# Fitting an antibody to a Nocardia DUF3846 protein

This site on a DUF3846 domain-containing protein from Nocardia poses a mixed chemical problem. Hydrophobic side chains lie beside a threonine-rich strand and several acidic residues, so a binder must cover greasy surface while making up for the water it strips from polar groups.

Target: MRVVLIKPDEAPQTVEISGSMEDILRLLDCDYAETVTLTPATLLLHSDSAKRESRAENVGATVFFQYAGARFEDHIAGNAVIVGVDDEGEFAEPDLNTLMSAVEAYEKNKDR

Starting antibody Fv: VH: EVQLVESGGGLVQPGGSLRLSCAASGFTFYNKYMSWVRQAPGKGLEWVSVINMFGRIFYADSVKGRFTISRHNSKNTLYLQMNSLRAEDTAVYYCARESFGKDVWGQGTTVTVSS VL: DIVMTQSPSFLSASVGDRVTITCRASQGIGNSLAWYQQKPGKAPKLLIYAISYLASGVPSRFSGSGSGTEFTLTISSLQPEDFATYYCQQDSESSPWTFGQGTKLEIK

The two are predicted to dock like this:
Amino acid sequence: MRVVLIKPDEAPQTVEISGSMEDILRLLDCDYAETVTLTPATLLLHSDSAKRESRAENVGATVFFQYAGARFEDHIAGNAVIVGVDDEGEFAEPDLNTLMSAVEAYEKNKDR
Amino acid sequence: EVQLVESGGGLVQPGGSLRLSCAASGFTFYNKYMSWVRQAPGKGLEWVSVINMFGRIFYADSVKGRFTISRHNSKNTLYLQMNSLRAEDTAVYYCARESFGKDVWGQGTTVTVSS
Amino acid sequence: DIVMTQSPSFLSASVGDRVTITCRASQGIGNSLAWYQQKPGKAPKLLIYAISYLASGVPSRFSGSGSGTEFTLTISSLQPEDFATYYCQQDSESSPWTFGQGTKLEIK
């Protein structure tokens, strides 16, 4: 299963995982994660402790966080993962074309 | 096919204990958000406790230190251990699963705390 | 804890009316906002998750909107079966989940 890993100050990268929660937590380098719904079939996952641990701000992931309705001053810290979710609520490969089209439209219109 | 069935409610005196059970079927149990929600007579909904899909646990302030949520994956059962019960804990207790636009609720089990 | 405040607490409307219920969070919650419907004697039912997405099987007359701390549930054309109490709920994974106090919708 291919997912997207976003590290602070790095371009998003595709990585191969088994689809297990353990693999997700390893990519995030955390014990617990938070989920943010990006679309009905796509999640942004990030560490629930990264801000308390003073991990670096993740500007790239914060774009998706803002698209999802976060306040302008809020941000993602540390690593983030974009993963799909199927009709049964299990992890799946994300539909990146649909997601990126929606985010690009949001970015163009938010300053109007 | 997805079902949640609560049990273990009843009448108990203040200071007593009860253990609620929620039997789950029809889904992969261990990796789901599972919660207990209660509703006192004539009142609104109150989230009591949640265990998220990553295993992190939260409690409402009103029950913290007295209630313990847990799950037993081989039995597909969620538990709520309720200790030091008070009259204000009187409510219908629901077990709930949330899964990205697909929720399932049990029928509820009634807990009455009175002398 | 994050406090969720609904308005109005009580609403009376006729079949066919457009109905709006507002929910305010005491702090930013991202898109971790759901709406529930509860009929007397029944368990709650999820209507909307992540601010604006319809739950499975929910009619399209229901919609959600908002961002930051202010959110709205809208019923575009009220039906007799929509007589219920409505709750907003924040489900941020970094805090205890909390419900609004509820809005009772009565049909004239």

Every structure and outcome here is a computed prediction, and none has been measured in the laboratory. Binder residues carry H: for the heavy chain or L: for the light chain, and unprefixed residues belong to the target. Numbering is sequential along each chain. Each mutant is built from and compared with the incumbent, the best design so far, and its mutations are carried forward only if it takes over.

## The light-chain loops and CDR-H3

What happens when L:p.Asn31Val replaces an amide in CDR-L1 with a branched hydrocarbon?

Result: Predicted affinity falls sharply. L:Asn31 rests against Ala68 and hydrogen-bonds to the backbones of Thr37 and Ala68, which a valine side chain cannot do. The mutant has no reliable bound structure, so the importance of those bonds is an inference.

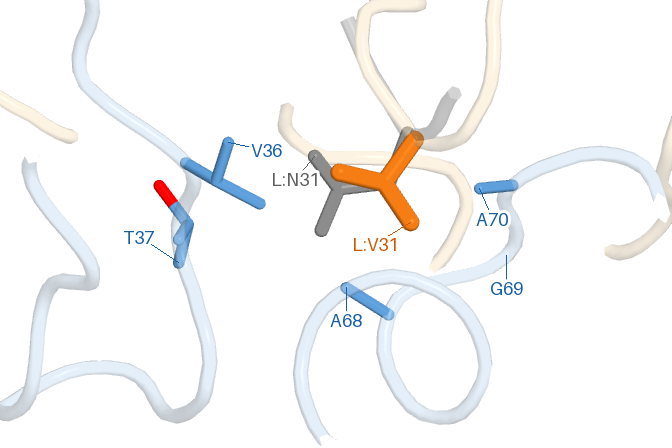
L:p.Asn31Val is overlaid on the earlier pose, with the old side chain gray, the new one orange and target residues, including Thr37 and Ala68, blue. Dashes in these pictures mark polar contacts in a single prediction; the text counts only contacts that most of the models share.

How does H:p.Ser99Ile, a larger and nonpolar residue in CDR-H3, fare?

Result: It is predicted to boost binding, and the mutant becomes the incumbent. H:Ser99 only grazes Glu88 and Gly89, whereas isoleucine packs against Glu88. Even a charged residue has carbon atoms to pack against, and the added reach probably takes advantage of them.

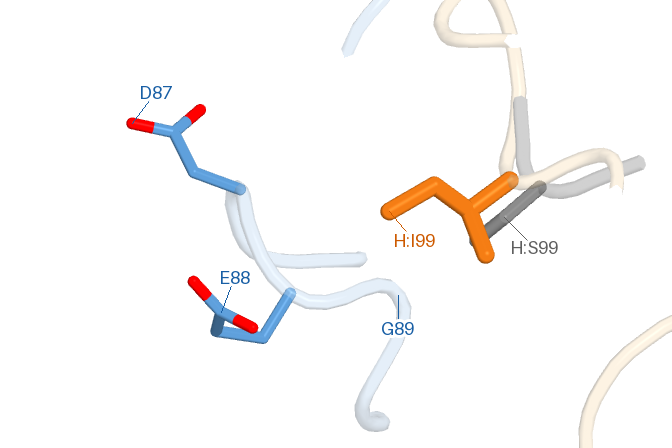
H:p.Ser99Ile is shown beside Asp87, Glu88 and Gly89.

What follows from L:p.Tyr53Arg, which trades a ring for a positive charge in CDR-L2?

Result: The mutant scores far below the incumbent. L:Tyr53 lies across Thr37, Thr39 and Pro40 and hydrogen-bonds to the Leu38 backbone. The mutant cannot be placed with confidence, but flexible arginine is plausibly a poor substitute for a rigid ring that both packs and positions a hydroxyl.

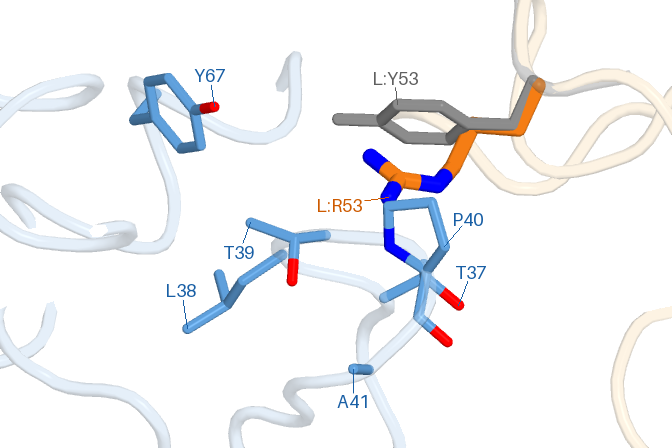
L:p.Tyr53Arg is overlaid on the earlier pose near Thr37, Leu38, Thr39 and Pro40.

## Around the target's Met21 and Tyr32

What is the joint effect of H:p.Phe54Trp in CDR-H2 and L:p.Gly30Ala in CDR-L1?

Result: Predicted affinity rises, and both mutations enter the incumbent. H:Phe54 touches Met21, Leu25, Ala33 and Thr35. Tryptophan extends the packing to Ile24, Tyr32, Leu45 and Phe91 and hydrogen-bonds to Thr35, as befits a broad ring with a polar NH. L:Ala30 settles against Ala70, where glycine only skimmed Gly69, and H:Phe100 gains contact with Thr35. Neither mutation is tested alone, so the credit belongs to the pair.

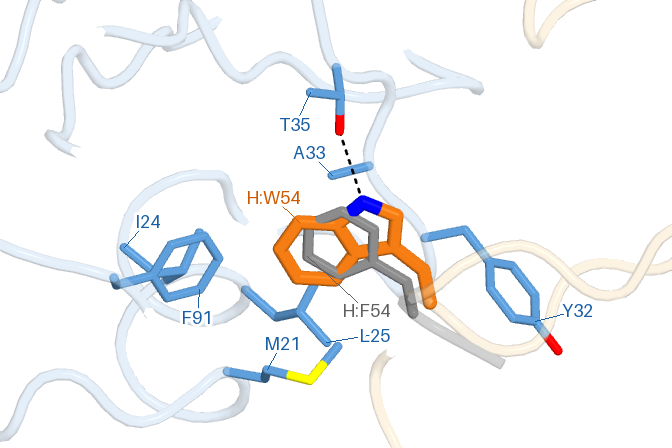
H:p.Phe54Trp is shown among Met21, Ile24, Leu25, Tyr32, Thr35 and Phe91.

What does H:p.Gly55Glu do at the neighboring CDR-H2 position?

Result: It is predicted to be very harmful. H:Gly55 hardly meets Tyr32, and the mutant yields no trustworthy complex, so contacts do not explain the loss. The loop may need a backbone shape that glycine adopts most easily.

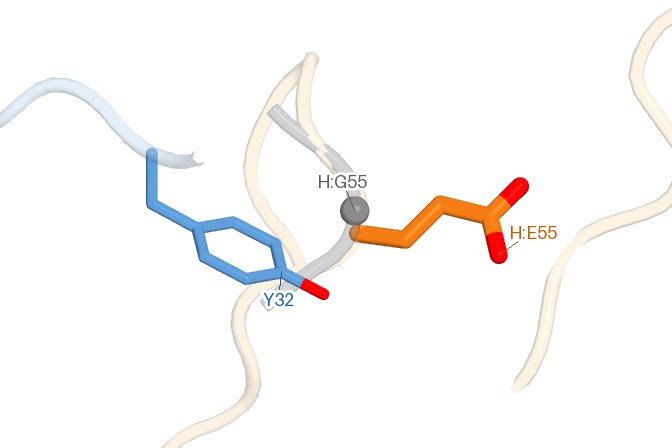
H:p.Gly55Glu is shown with Tyr32.

How does lengthening a CDR-H1 amide by one carbon, through H:p.Asn31Gln, turn out?

Result: The mutant scores below the incumbent. Both amides touch Met21, but glutamine loses the hydrogen bond to Glu90, suggesting that length matters. H:Tyr33 and H:Phe100 also lose their interactions with Thr35, and H:Ile99 leaves Glu88, although H:Phe100 picks up Gly89.

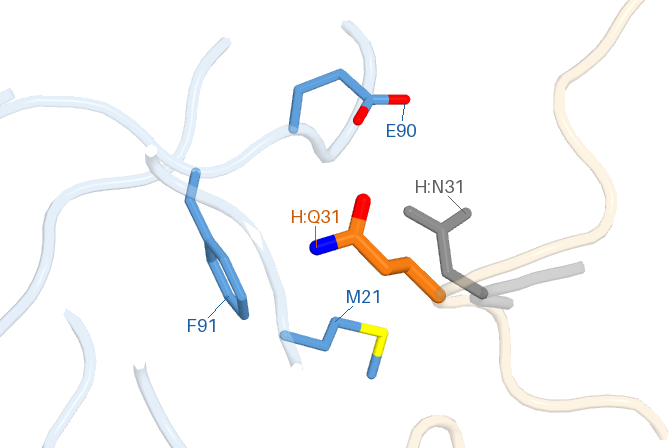
H:p.Asn31Gln appears with Met21, Glu90 and Phe91.

What comes of exchanging one positive residue for another in CDR-H2 with H:p.Arg56Lys?

Result: The mutation is predicted to be helpful and joins the incumbent. Lysine keeps the packing against Tyr32 and the salt bridge to Asp48 without arginine's close approach to the positive Arg52. Reduced repulsion is a likely contributor, as is a new salt bridge between H:Lys102 and Glu88.

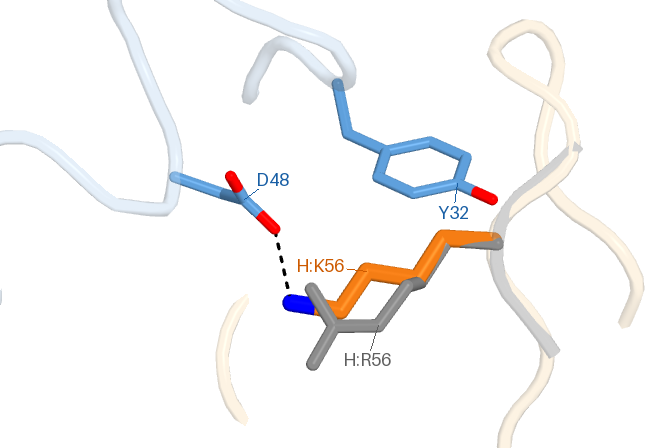
H:p.Arg56Lys appears with Tyr32 and Asp48.

## The threonine-rich strand and nearby loops

What happens when L:p.Glu93Leu makes an acidic CDR-L3 position hydrophobic?

Result: It is predicted to diminish binding greatly. Leucine still touches Glu34 and Thr35 but lacks glutamate's hydrogen bond to the Thr35 backbone. The H:Tyr33 bond to Thr35 and the H:Lys102 salt bridge also disappear. New bonds to Glu34, from the leucine backbone and L:Ser94, apparently do not compensate.

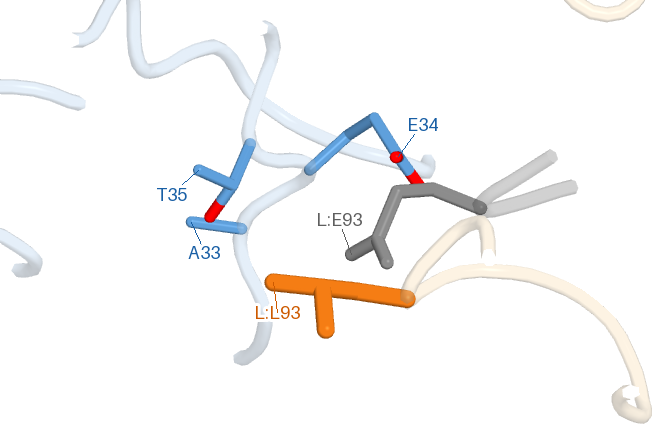
L:p.Glu93Leu is drawn beside Ala33, Glu34 and Thr35.

How does H:p.Phe100Leu, an aromatic-to-aliphatic change in CDR-H3, compare?

Result: Predicted affinity falls steeply. H:Phe100 covers Thr35, Leu43 and Val85, while leucine keeps Leu43 and otherwise shifts to Thr37 and Pro40. Nearby, H:Ile99 leaves Gly89 and H:Lys102 loses its salt bridge. Hydrophobicity alone seems insufficient, and reach toward Val85 may matter.

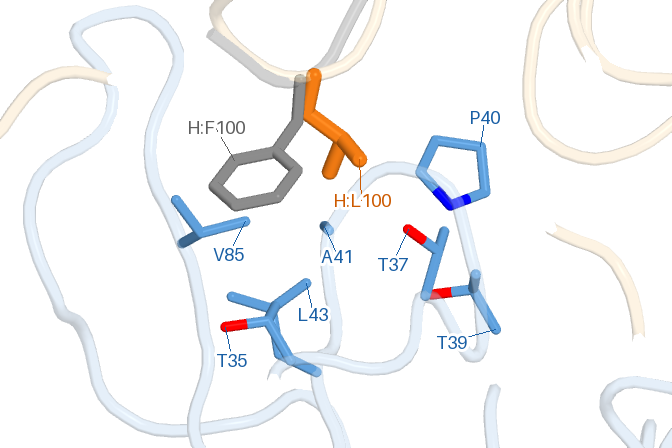
H:p.Phe100Leu is drawn with Thr35, Thr37, Pro40, Leu43 and Val85.

What do H:p.Gly55Arg in CDR-H2 and L:p.Tyr53Asp in CDR-L2 do together?

Result: The mutant scores far below the incumbent, and its placement on the target is uncertain. It gives up both the glycine near Tyr32 and the ring spanning Thr37 to Pro40. Each position has already proved sensitive to a different substitution, so either mutation could be responsible.

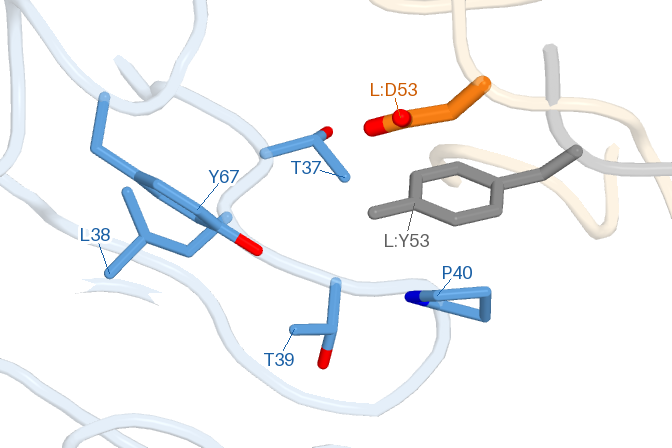
L:p.Tyr53Asp is shown near Thr37, Leu38, Thr39, Pro40 and Tyr67.

What is the effect of a longer, polar side chain in CDR-L1, introduced by L:p.Ala30Gln?

Result: The mutation is predicted to be harmful. Glutamine keeps alanine's contact with Ala70 and adds Phe65 and Gly69, but L:Tyr53 parts from Thr37 and the H:Lys102 salt bridge is lost. The extra local packing may come at the expense of fit elsewhere.

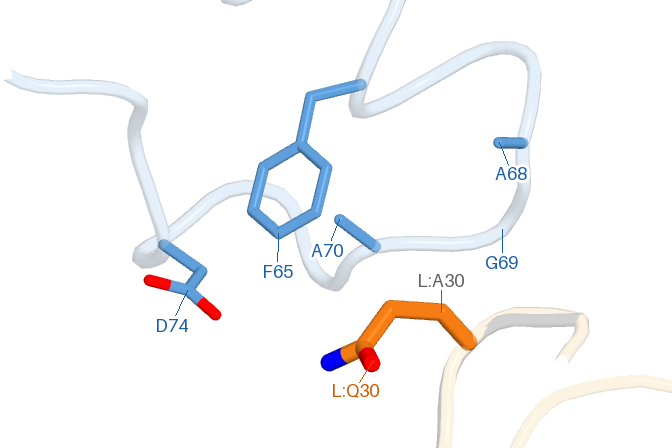
L:p.Ala30Gln is shown with Phe65, Gly69 and Ala70.

How does the pairing of H:p.Ile99Val in CDR-H3 with L:p.Ala50Ser in CDR-L2 fare?

Result: Predicted affinity falls a long way. Valine, one carbon smaller, only brushes Glu88 and Gly89, against which isoleucine packs. Serine retains alanine's contact with Thr37, although L:Tyr53 loses its own. Lost reach and an added hydroxyl are both possible causes, and this mutant cannot separate them.

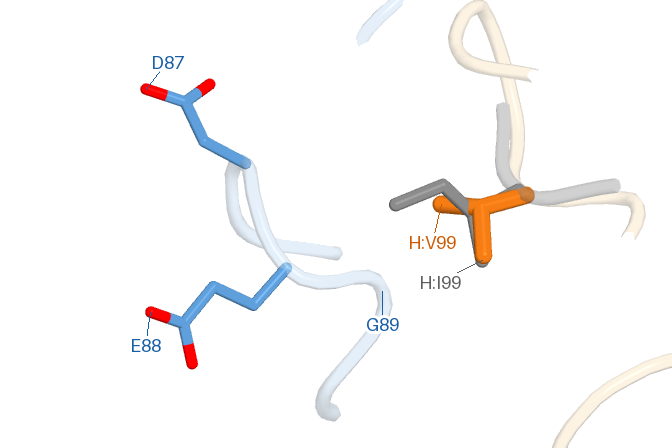
H:p.Ile99Val appears beside Asp87, Glu88 and Gly89.

## The flanks near the target's Glu90 and Ala70

What follows when H:p.Lys32Arg changes the positive group in CDR-H1?

Result: The mutation is predicted to diminish binding. H:Lys32 forms a salt bridge with Glu90, whereas arginine sits loosely near Thr35 and Thr37. The hydrogen bonds from H:Asn31 to Glu90 and H:Tyr33 to Thr35 vanish too. Where the charge sits evidently matters, and the bulkier group may not fit lysine's place.

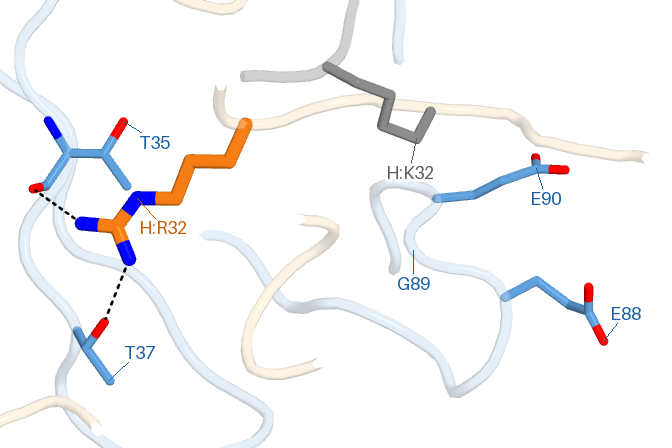
H:p.Lys32Arg is drawn with Thr35, Thr37, Glu88 and Glu90.

What does a negative charge in CDR-L1, from L:p.Ala30Asp, bring?

Result: The mutant scores far below the incumbent. Aspartate still touches Ala70 and gains a hydrogen bond to the Arg71 backbone, but it lies close to Asp74. Repulsion plausibly outweighs the new bond. The H:Lys102 salt bridge and the packing of L:Glu93 against Thr35 are also lost.

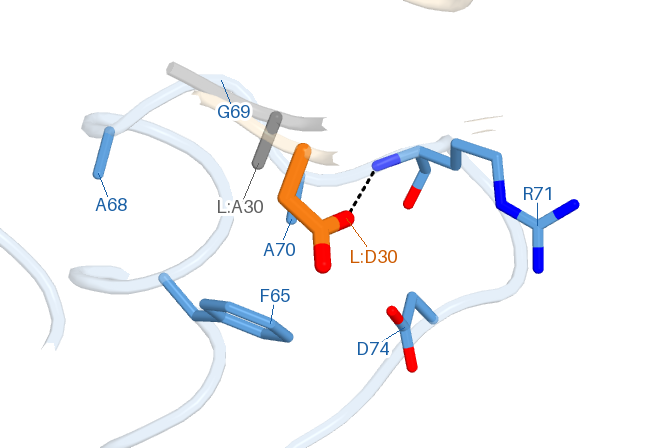
L:p.Ala30Asp is drawn near Ala70, Arg71 and Asp74.

How does H:p.Met53Phe, which puts a ring in place of a flexible CDR-H2 side chain, turn out?

Result: Predicted affinity falls. Both residues contact Met21 and Phe91, so the local partners offer no explanation. Elsewhere, H:Tyr33 loses its bond to Thr35, H:Lys102 its salt bridge and L:Tyr53 its contact with Thr37, hinting that the rigid ring shifts the antibody.

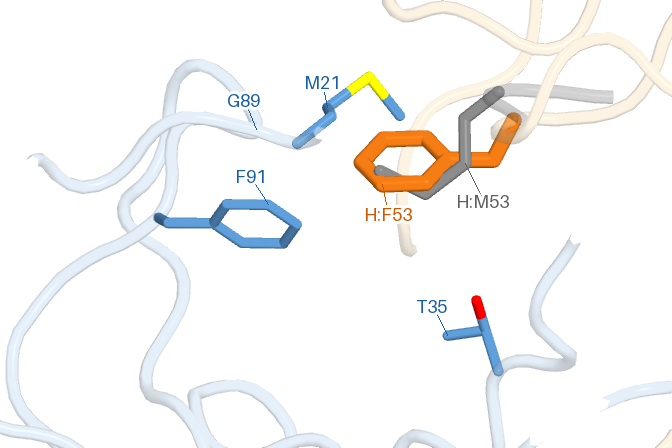
H:p.Met53Phe is shown with Met21, Thr35, Gly89 and Phe91.

## The surface around the target's Thr37

What happens when H:p.Phe100Arg places a long, charged side chain in CDR-H3?

Result: The mutation is predicted to be harmless but no real gain, so the incumbent stays. Arginine gives up Thr35 and Leu43, keeps Val85 and hydrogen-bonds to Thr37. Unlike leucine, it still reaches Val85, and the new bond may offset the lost packing.

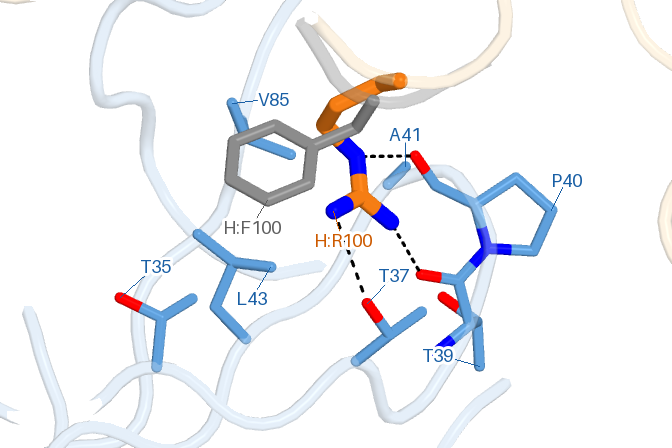
H:p.Phe100Arg appears among Thr35, Thr37, Leu43 and Val85.

What is the combined effect of H:p.Gly55Phe in CDR-H2 and H:p.Phe100Asn in CDR-H3?

Result: The pair is predicted to be strongly harmful. Asparagine loses Thr35, keeps Leu43 and Val85, and bonds to Thr37 and the backbones of Thr39 and Pro40. H:Phe55, like glycine, scarcely reaches Tyr32, while H:Trp54 loses Phe91 and its bond to Thr35, and H:Asn31 its bond to Glu90. A disturbed CDR-H2 would fit the other H:Gly55 mutants, but neither mutation can be singled out.

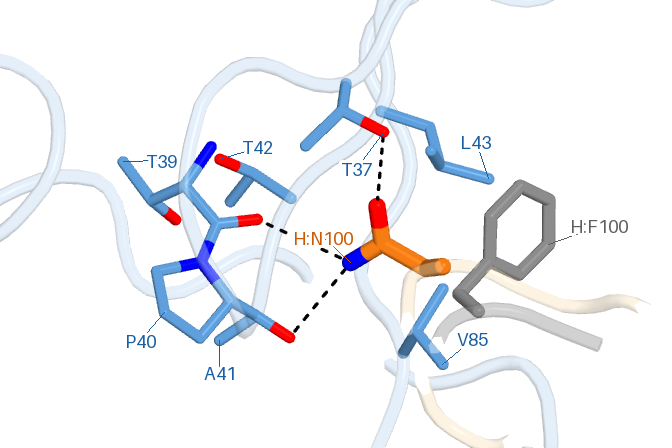
H:p.Phe100Asn appears with Thr37, Thr39, Pro40, Leu43 and Val85.

How does L:p.Ala50Trp, a much larger residue in CDR-L2, compare?

Result: It scores far below the incumbent. Alanine touches only Thr37, while tryptophan also covers Leu38, Thr39 and Pro40. The heavy chain gains contacts, including a salt bridge from H:Lys56 to Glu34, but H:Tyr33 and H:Phe100 lose their hold on Thr35 and H:Lys56 leaves Tyr32. The bulk probably forces the antibody into a less favorable seating.

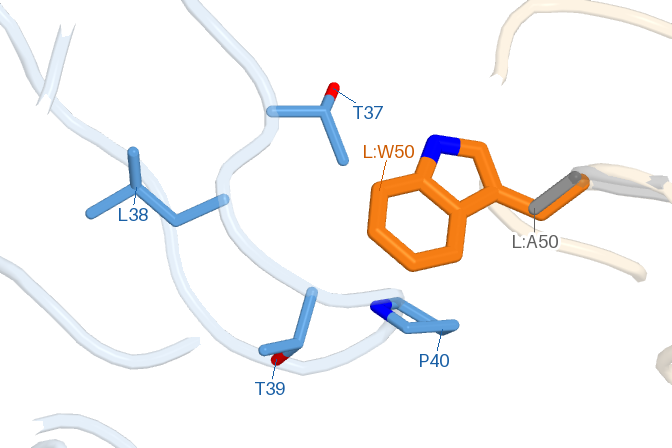
L:p.Ala50Trp is shown beside Thr37, Leu38, Thr39 and Pro40, with the old binder overlaid on the new pose.

## The whole interface

The best design carries H:p.Phe54Trp, H:p.Arg56Lys, H:p.Ser99Ile and L:p.Gly30Ala. It scores far above the starting antibody, and its interface is predicted with confidence.

Final sequence: VH: EVQLVESGGGLVQPGGSLRLSCAASGFTFYNKYMSWVRQAPGKGLEWVSVINMWGKIFYADSVKGRFTISRHNSKNTLYLQMNSLRAEDTAVYYCAREIFGKDVWGQGTTVTVSS VL: DIVMTQSPSFLSASVGDRVTITCRASQGIANSLAWYQQKPGKAPKLLIYAISYLASGVPSRFSGSGSGTEFTLTISSLQPEDFATYYCQQDSESSPWTFGQGTKLEIK

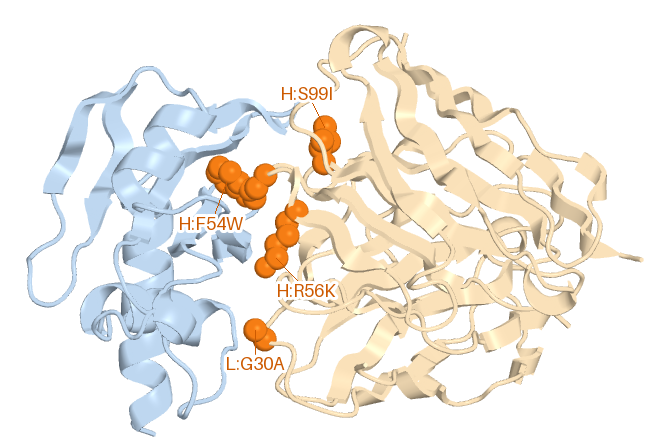
The final complex is shown with the target pale blue, the binder pale orange and the side chains that differ from the start as orange spheres.

On the hydrophobic surface, the predictions favor flexible H:Met53 and broad H:Trp54 around Met21, although the tryptophan's gain is seen only together with L:Ala30. They also favor H:Ile99 against Glu88 and Gly89, and a large side chain reaching Val85, with H:Phe100 and H:Arg100 about equal.

Along the threonine-rich strand, the favored residues supply hydrogen bonds: H:Tyr33 to Thr35, and L:Asn31, L:Tyr53 and L:Glu93 to the target backbone. The acidic residues are met by lysines, with H:Lys32 at Glu90, H:Lys56 at Asp48 and H:Lys102 at Glu88, while the short amide of H:Asn31 also engages Glu90.

The predictions favor keeping H:Gly55, L:Ala30 and L:Ala50 small. They disfavor like charges close to Arg52 or Asp74, hydrocarbons in place of side chains that bond to the backbone, and bulk that adds local contacts while loosening the rest of the interface.